# A helical minibinder against an HPt domain

The target was an HPt domain-containing protein from Nitritalea halalkaliphila: MYDFGYLKEITDHDQELMQQVVDEFLLLCEESTAAFSHASSAQDPALLYNFAHKIKPNLVMLGVPKSLVQEVVYLEASGKAATWTEELQARIEQVISLLQVLRRELASATL

The starting design was a 65-residue minibinder: MKKERLIRQIDVYAKVIERMREKIERGAREGDEGFEIDEQLIELAEELTDYIEDVMKELAKALAQ

Modelled complex:
């Protein structure tokens, strides 16, 4: 669910820097899933926006599928507009699930 | 602990952004790289810059406490 090609090109294959990026992303990923869960239960649009906005460029850099990036864009836009619906709550849960899968795959990845 | 993590995040992402800036500048001067790659790289660099600015704001709050 990821592709290191873009990260490798950006860093000129700097293994130490690439590993540092992945390590920081794993922490952000855990924080973001917790934040998304809390934003859903508290219906907190600012929290939803802030973490969707933070994780989005990181997902792009790690070469995740555009479909996941677009789901995060939906969360970001919904948080900014403060538009809270049952569809939004379902999509938040979907993003949490996908991020948990991504985290597990990245944690076992070799650069 | 919180401050150390924020400083580490700034350091890591500042290095990435500097690498991206160098590639953007080289591509703009030479003009022989793929145009779509340069535009995507510019957009990503802008978004990562926003990310690091948010981290800097968090660090400033932590230092003020």
């Amino acid at each position: 669910m990821y592709d290191f090609g873009y990260l490798k090109e950006i860093t000129d294959h700097d293994q130490e820097l690439m590993q540092q990026v992945v390590d920081e992303f794993l922490l952000l990923c855990e924080e973001s899933t917790a934040a998304f869960s809390h934003a859903s239960s508290a219906q907190d649009p600012a929290l939803l926006y802030n973490f969707a906005h933070k994780i989005k460029p990181n997902l792009v850099m790690l070469g995740v599928p555009k479909s996941l990036v677009q789901e995060v864009v939906y969360l970001e836009a919904s948080g900014k507009a403060a538009t809270w619906t049952e569809e939004l709550q379902a999509r938040i849960e979907q993003v949490i699930s996908l991020l948990q899968v991504l985290r597990r795959e990245l944690a076992s990845a070799t650069l | 602990m919180k401050k150390e993590r924020l400083i580490r995040q700034i350091d890591v992402y500042a290095k990435v952004i500097e690498r991206m800036r160098e590639k953007i500048e080289r591509g703009a001067r030479e003009g022989d790289e793929g145009f779509e790659i340069d535009e995507q790289l510019i957009e990503l660099a802008e978004e990562l810059t926003d990310y690091i600015e948010d981290v800097m704001k968090e660090l400033a709050k932590a230092l003020a406490q």

The site was a largely helical face of the target, with a nonpolar patch formed by I10, L17, V21, P57 and M61. Around it lay acidic residues (E9, D12, D14, E24 and E31) and the basic K54 and K56. The binder's first helix ran past the acidic groups, while its second crossed P57 toward the lysines.

All structures and binding effects described here were inferred by computation, not observed in experiments.

## The polar rim

For the R8H+E47V variant, binding to the target probably deteriorated. Binder R8, in the first helix, had formed a salt bridge with target E24, and histidine offered a hydrogen bond instead. In the second helix, valine kept the contact with target P57 but gave up E47's salt bridge to target K56. New ion pairs elsewhere evidently did not compensate, though neither change could be blamed individually. The starting design remained the running best.

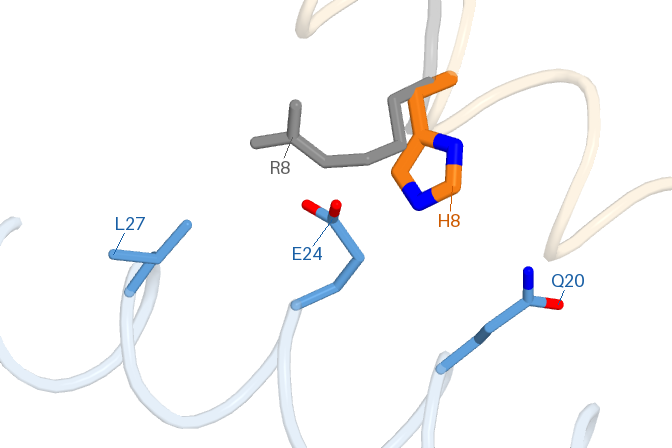
R8H beside target Q20, E24 and L27, with the old side chain in gray, the new one in orange and target residues in blue. The close-ups each come from a single predicted structure, whose polar contacts are dashed; the discussion ignores those that don't recur across predictions.

Next came D50F, and the resulting design was predicted to bind more loosely than the running best. Aspartate and phenylalanine at this second-helix position both only grazed target H53. The contacts did not explain the decline, although an aromatic ring left with little to bury against could have been a liability. The change was dropped.

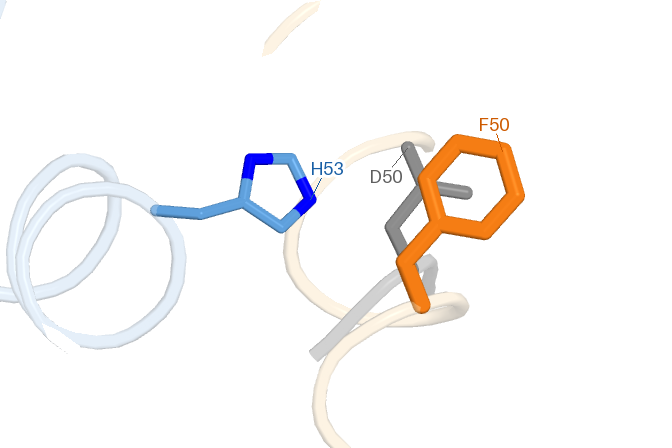
D50F near target H53.

Under R5K+K23E, predicted affinity went down. Lysine at binder position 5 preserved the salt bridge to target E31 but lost the arginine's contact with L27. Further along the first helix, binder K23 had paired with target D12, lain against I10 and hydrogen-bonded to the backbone of E9. Glutamate lost all of this and brought a negative charge near D12. Repulsion was a plausible cause, though not an isolated one, and neither change was kept.

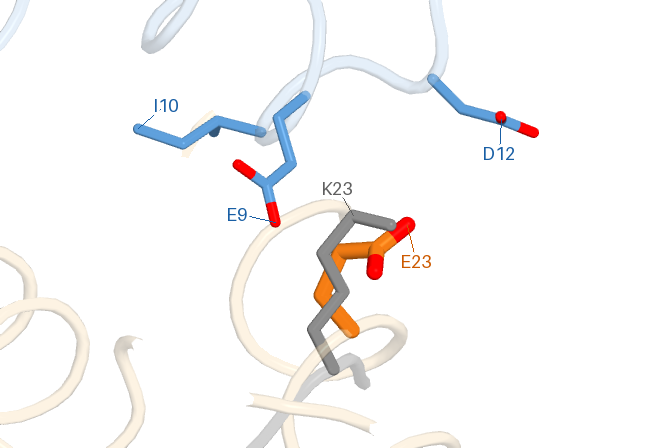
K23E with target E9, I10 and D12.

The K23R+D50Q variant performed on par with the running best in the predictions. Arginine gave up the lysine's contacts but formed a salt bridge with target E9, suggesting that a positive charge here could use either nearby acid. Glutamine at binder position 50 stayed as marginal to target H53 as aspartate had been. The starting design stayed in place.

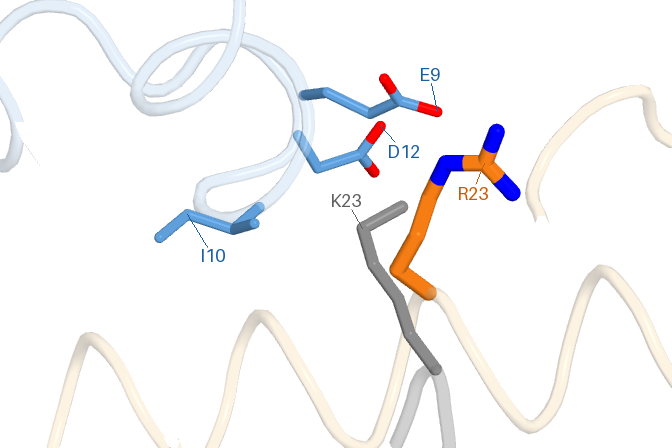
K23R with target E9, I10 and D12.

## The nonpolar center and its margins

Modelling V16A+L48I suggested much poorer binding. Binder V16, in the first helix, had rested against target L17, which the shorter alanine could hardly reach. In the second helix, L48 had covered target P57 and M61, whereas isoleucine, branching closer to the backbone, retained only P57. Together the changes probably left the center underfilled, and both were discarded.

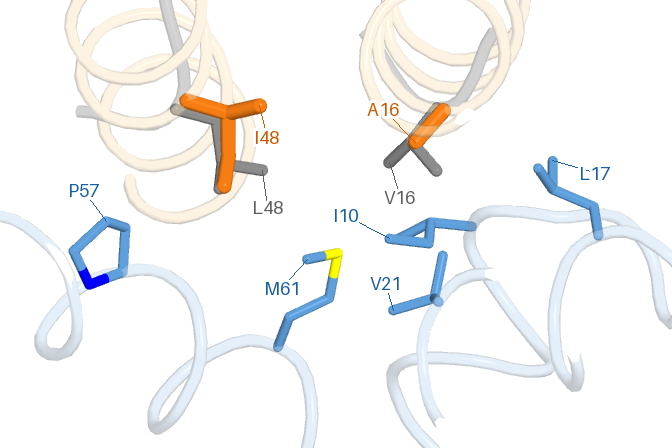
V16A and L48I among target I10, L17, V21, P57 and M61.

For the V12I+M20L variant, binding probably improved. Both first-helix positions kept their partners: binder I12 lay against target Q20 and V21, and binder L20 against target I10. Isoleucine's extra carbon or leucine's less flexible side chain may have given a snugger fit. The polar contacts also shifted, with binder R5 and Q9 engaging target E24 as R8 let go. The source of the gain could not be separated, and this variant became the running best.

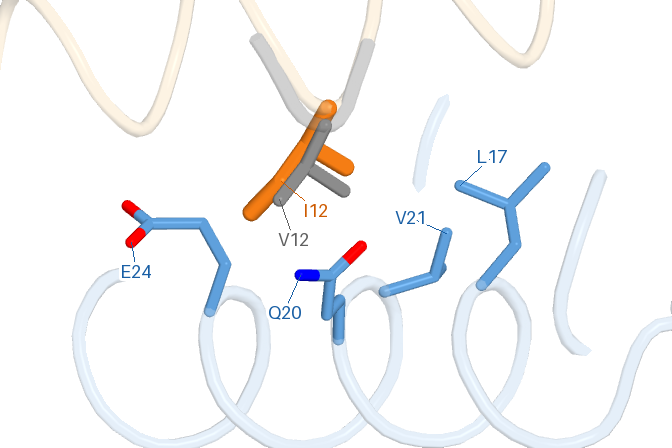
V12I with target L17, Q20, V21 and E24.

With L20I+Y51E, the design was expected to bind about as tightly as the running best. Isoleucine at binder position 20 largely withdrew from target I10. In the second helix, glutamate lost Y51's contact with target L28 but stayed against K54. A negative charge near that lysine might have offset the thinner packing, though no salt bridge appeared. The pair was not adopted.

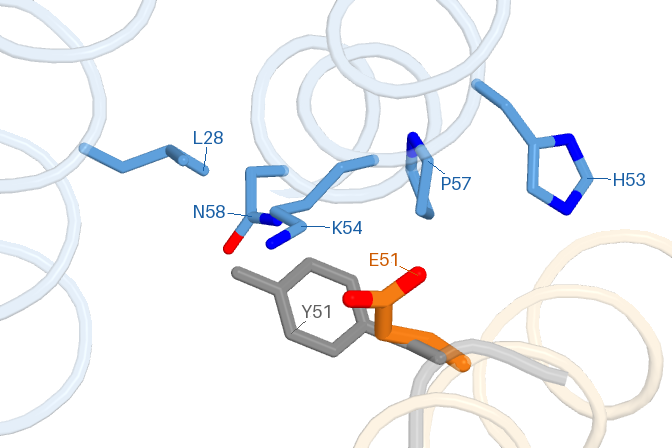
Y51E with target L28, H53, K54, P57 and N58.

Under R19K, predicted affinity held steady. Binder R19, in the first helix, had hydrogen-bonded to the backbone of target T11 and formed a salt bridge with D14. Lysine merely leaned against T11. Those specific polar bonds therefore seemed dispensable, at least with a positive charge still near this acidic loop. Arginine was retained.

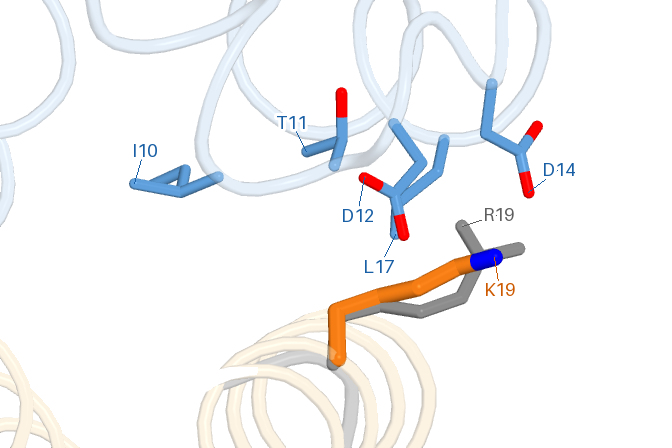
R19K with target I10, T11, D12, D14 and L17.

The V16F variant was predicted to perform worse than the running best. Where valine had touched target L17, the ring reached L7, I10, T11 and M61, and binder Y51 came away from target L28. Touching more residues brought no benefit, perhaps because the bulky ring changed how the helices sat. Along with the earlier alanine variant, this pointed to a medium-sized side chain, and V16 stayed.

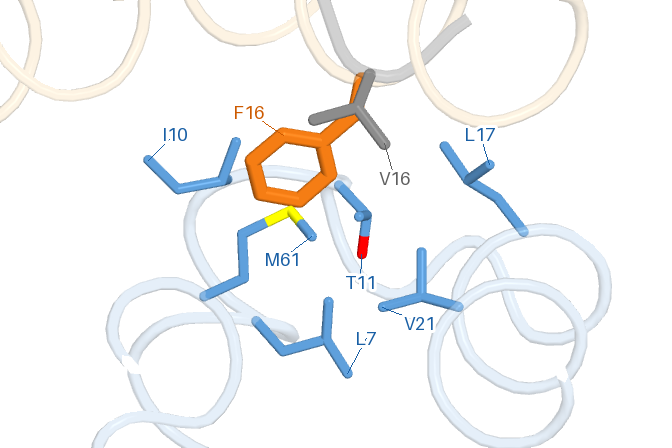
V16F among target L7, I10, T11, L17, V21 and M61.

Evaluating R19M+L20F suggested a large loss of binding. Methionine lay against target T11 and D12, without the arginine's charge or polar bonds. Phenylalanine still met target I10, but binder Y13 lost touch with target M61. Since lysine had shed the same polar bonds at no apparent cost, the likelier causes were the missing charge, crowding by the ring, or both. Neither change went forward.

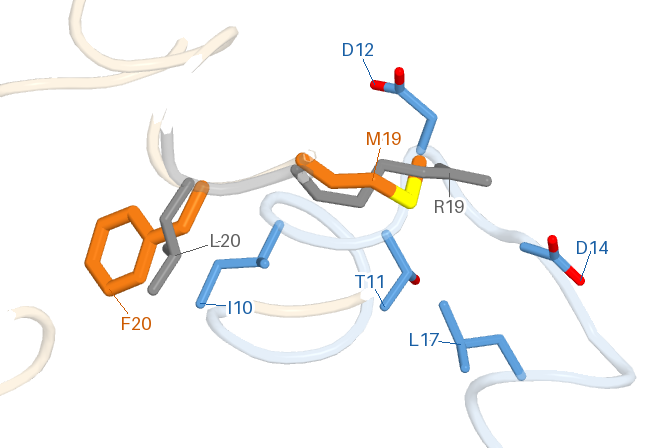
R19M and L20F with target I10, T11, D12, D14 and L17.

## Around the edges of the site

For the Q9E variant, binding probably persisted unchanged. Binder Q9, in the first helix, had hydrogen-bonded to target E24, and glutamate replaced that bond with a close approach of like charges. Binder R8 regained its salt bridge to E24, however, which may have balanced the repulsion. Glutamine was kept.

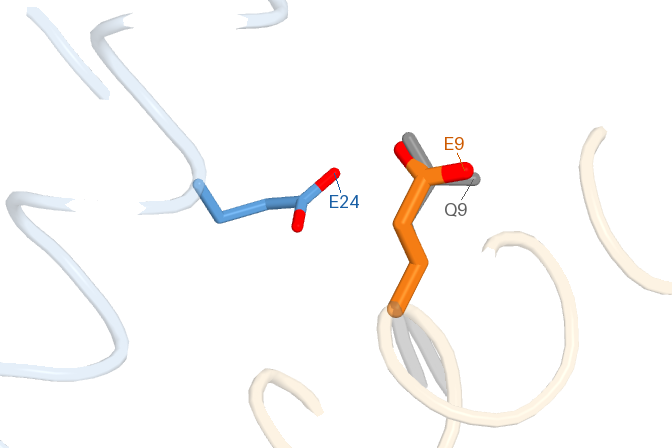
Binder Q9E beside target E24.

The R8M+E58Q pair gave a design predicted to bind about as well as the running best. By now binder R8 only brushed target E24, so little was lost when methionine made no lasting contact. Glutamine gave up E58's salt bridge to target K54, but binder D54, a turn away in the second helix, took it over, and binder D50 hydrogen-bonded to target H53. Neighboring polar groups seemed able to cover for one another. The running best was unchanged.

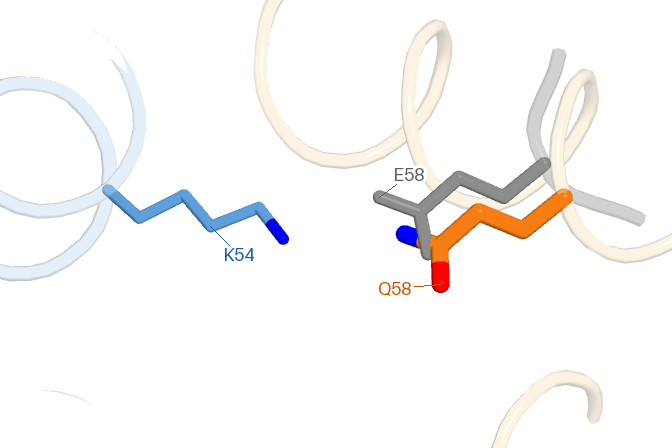
E58Q beside target K54.

Under Q40R, computed affinity stayed about level. Neither glutamine nor arginine at this second-helix position made sustained contact with the target, so the added charge apparently had no partner to act on. The change was not carried forward.

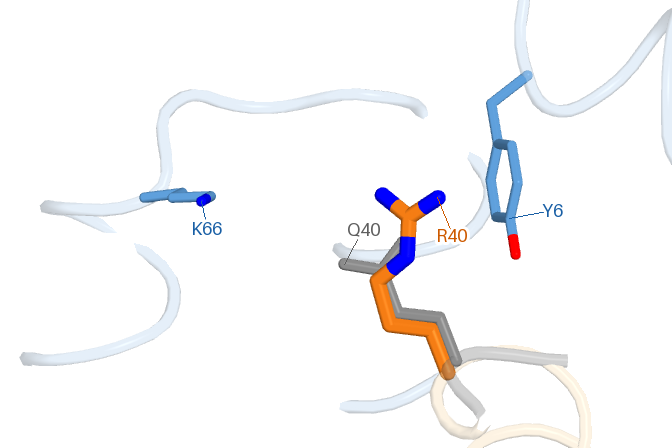
Q40R with target Y6 and K66.

The K23Y variant fared worse than the running best in the predictions. Tyrosine lay against target E9 and I10 but lost the lysine's hydrogen bond to the E9 backbone and its salt bridge with D12. Binder Y51 also slipped off target L28. Taken with the glutamate and arginine variants, this suggested that the acidic surroundings favored a positive charge over aromatic packing. K23 stayed.

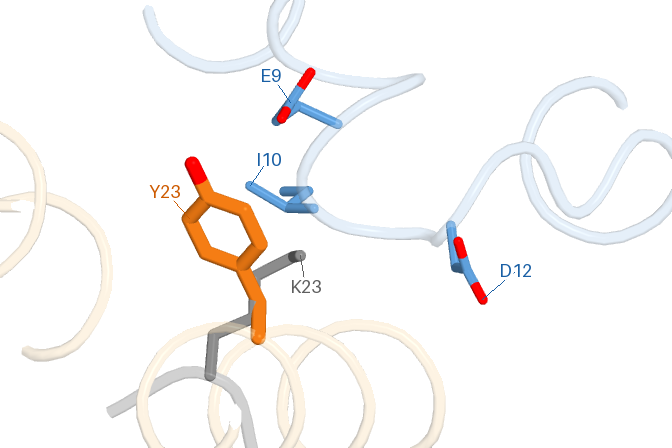
K23Y with target E9, I10 and D12.

## The helices over V21, N58 and Y6

Modelling I12L suggested essentially unchanged binding. Leucine at binder position 12 kept the contacts with target Q20 and V21 and extended to E24. This spot appeared to accept either branching pattern in an aliphatic side chain of that size, and isoleucine was retained.

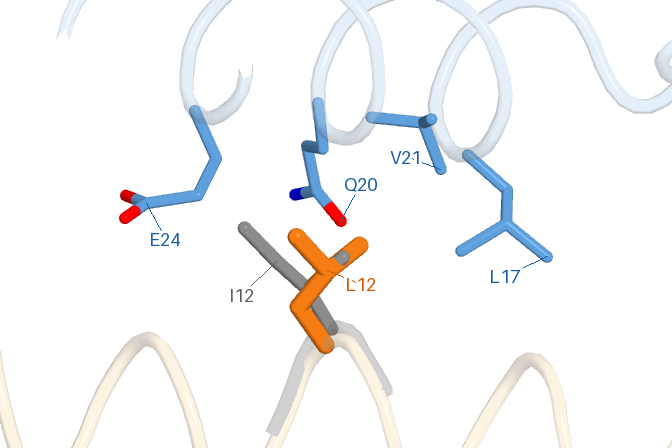
I12L with target L17, Q20, V21 and E24.

For the Y13S variant, binding probably weakened. Binder Y13 had reached from the first helix to lie against target N58 and M61 while hydrogen-bonding to N58. Serine also had a hydroxyl, but was too short to hold any target contact. Tyrosine's combination of reach, ring surface and polar tip was likely what suited this spot, and it stayed.

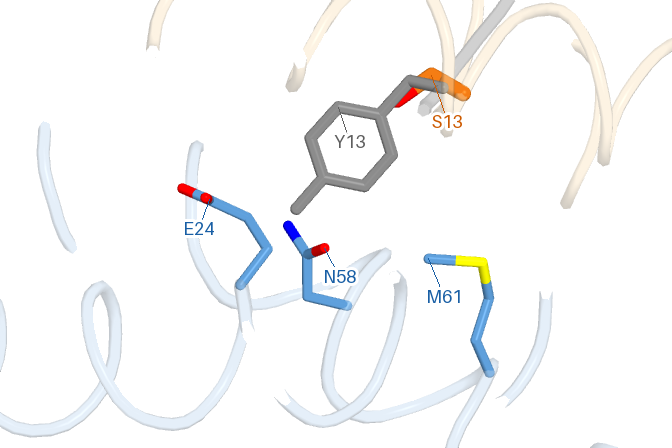
Y13S with target E24, N58 and M61.

With L41D, the design was predicted to bind more tightly than the running best. Binder L41, in the second helix, had only skimmed target Y6 and I10, whereas aspartate hydrogen-bonded to Y6. Binder Q40 now settled against target Y6 and V60, while binder K23 lost its bonds to target D12 and the E9 backbone. A poorly buried leucine had apparently been traded for a useful polar contact, and the change was kept.

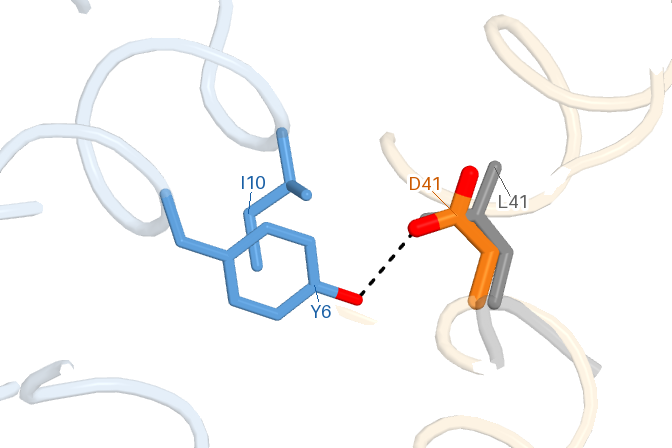
L41D with target Y6 and I10.

## What the target wants from a binder

The best design overall carried V12I+M20L+L41D and was predicted to bind far better than the start, with a confidently modelled interface: MKKERLIRQIDIYAKVIERLREKIERGAREGDEGFEIDEQDIELAEELTDYIEDVMKELAKALAQ

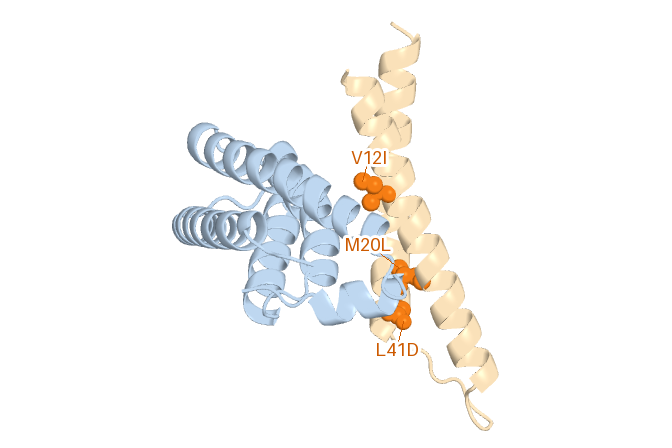
The final complex, with the target in pale blue, the binder in pale orange and side chains that differ from the start as orange spheres.

The predictions favored a center of medium-sized aliphatic side chains: binder isoleucine or leucine at 12 over target Q20 and V21, V16 over L17 and M61, and L20 against I10. Binder L44, which was never varied, and L48 covered target P57 and M61. Phenylalanine at 16 was disfavored, and the largest predicted losses came from V16A+L48I and R19M+L20F.

Beside that center, the predictions favored binder Y13 for its reach to target N58 and M61, and D41 for its hydrogen bond to target Y6. They also favored lysine or arginine at binder positions 19 and 23, facing the acidic stretch from target E9 to D14. Variants that removed or reversed either charge did worse.

Farther out, binder R5 paired with target E24 and E31, and binder E47 with target K56. Both looked worth preserving, although each was altered only alongside another change. Binder positions 8, 9, 40, 51 and 58 tolerated substitutions in at least one variant, while an aromatic ring at the peripheral position 50 was predicted to weaken binding.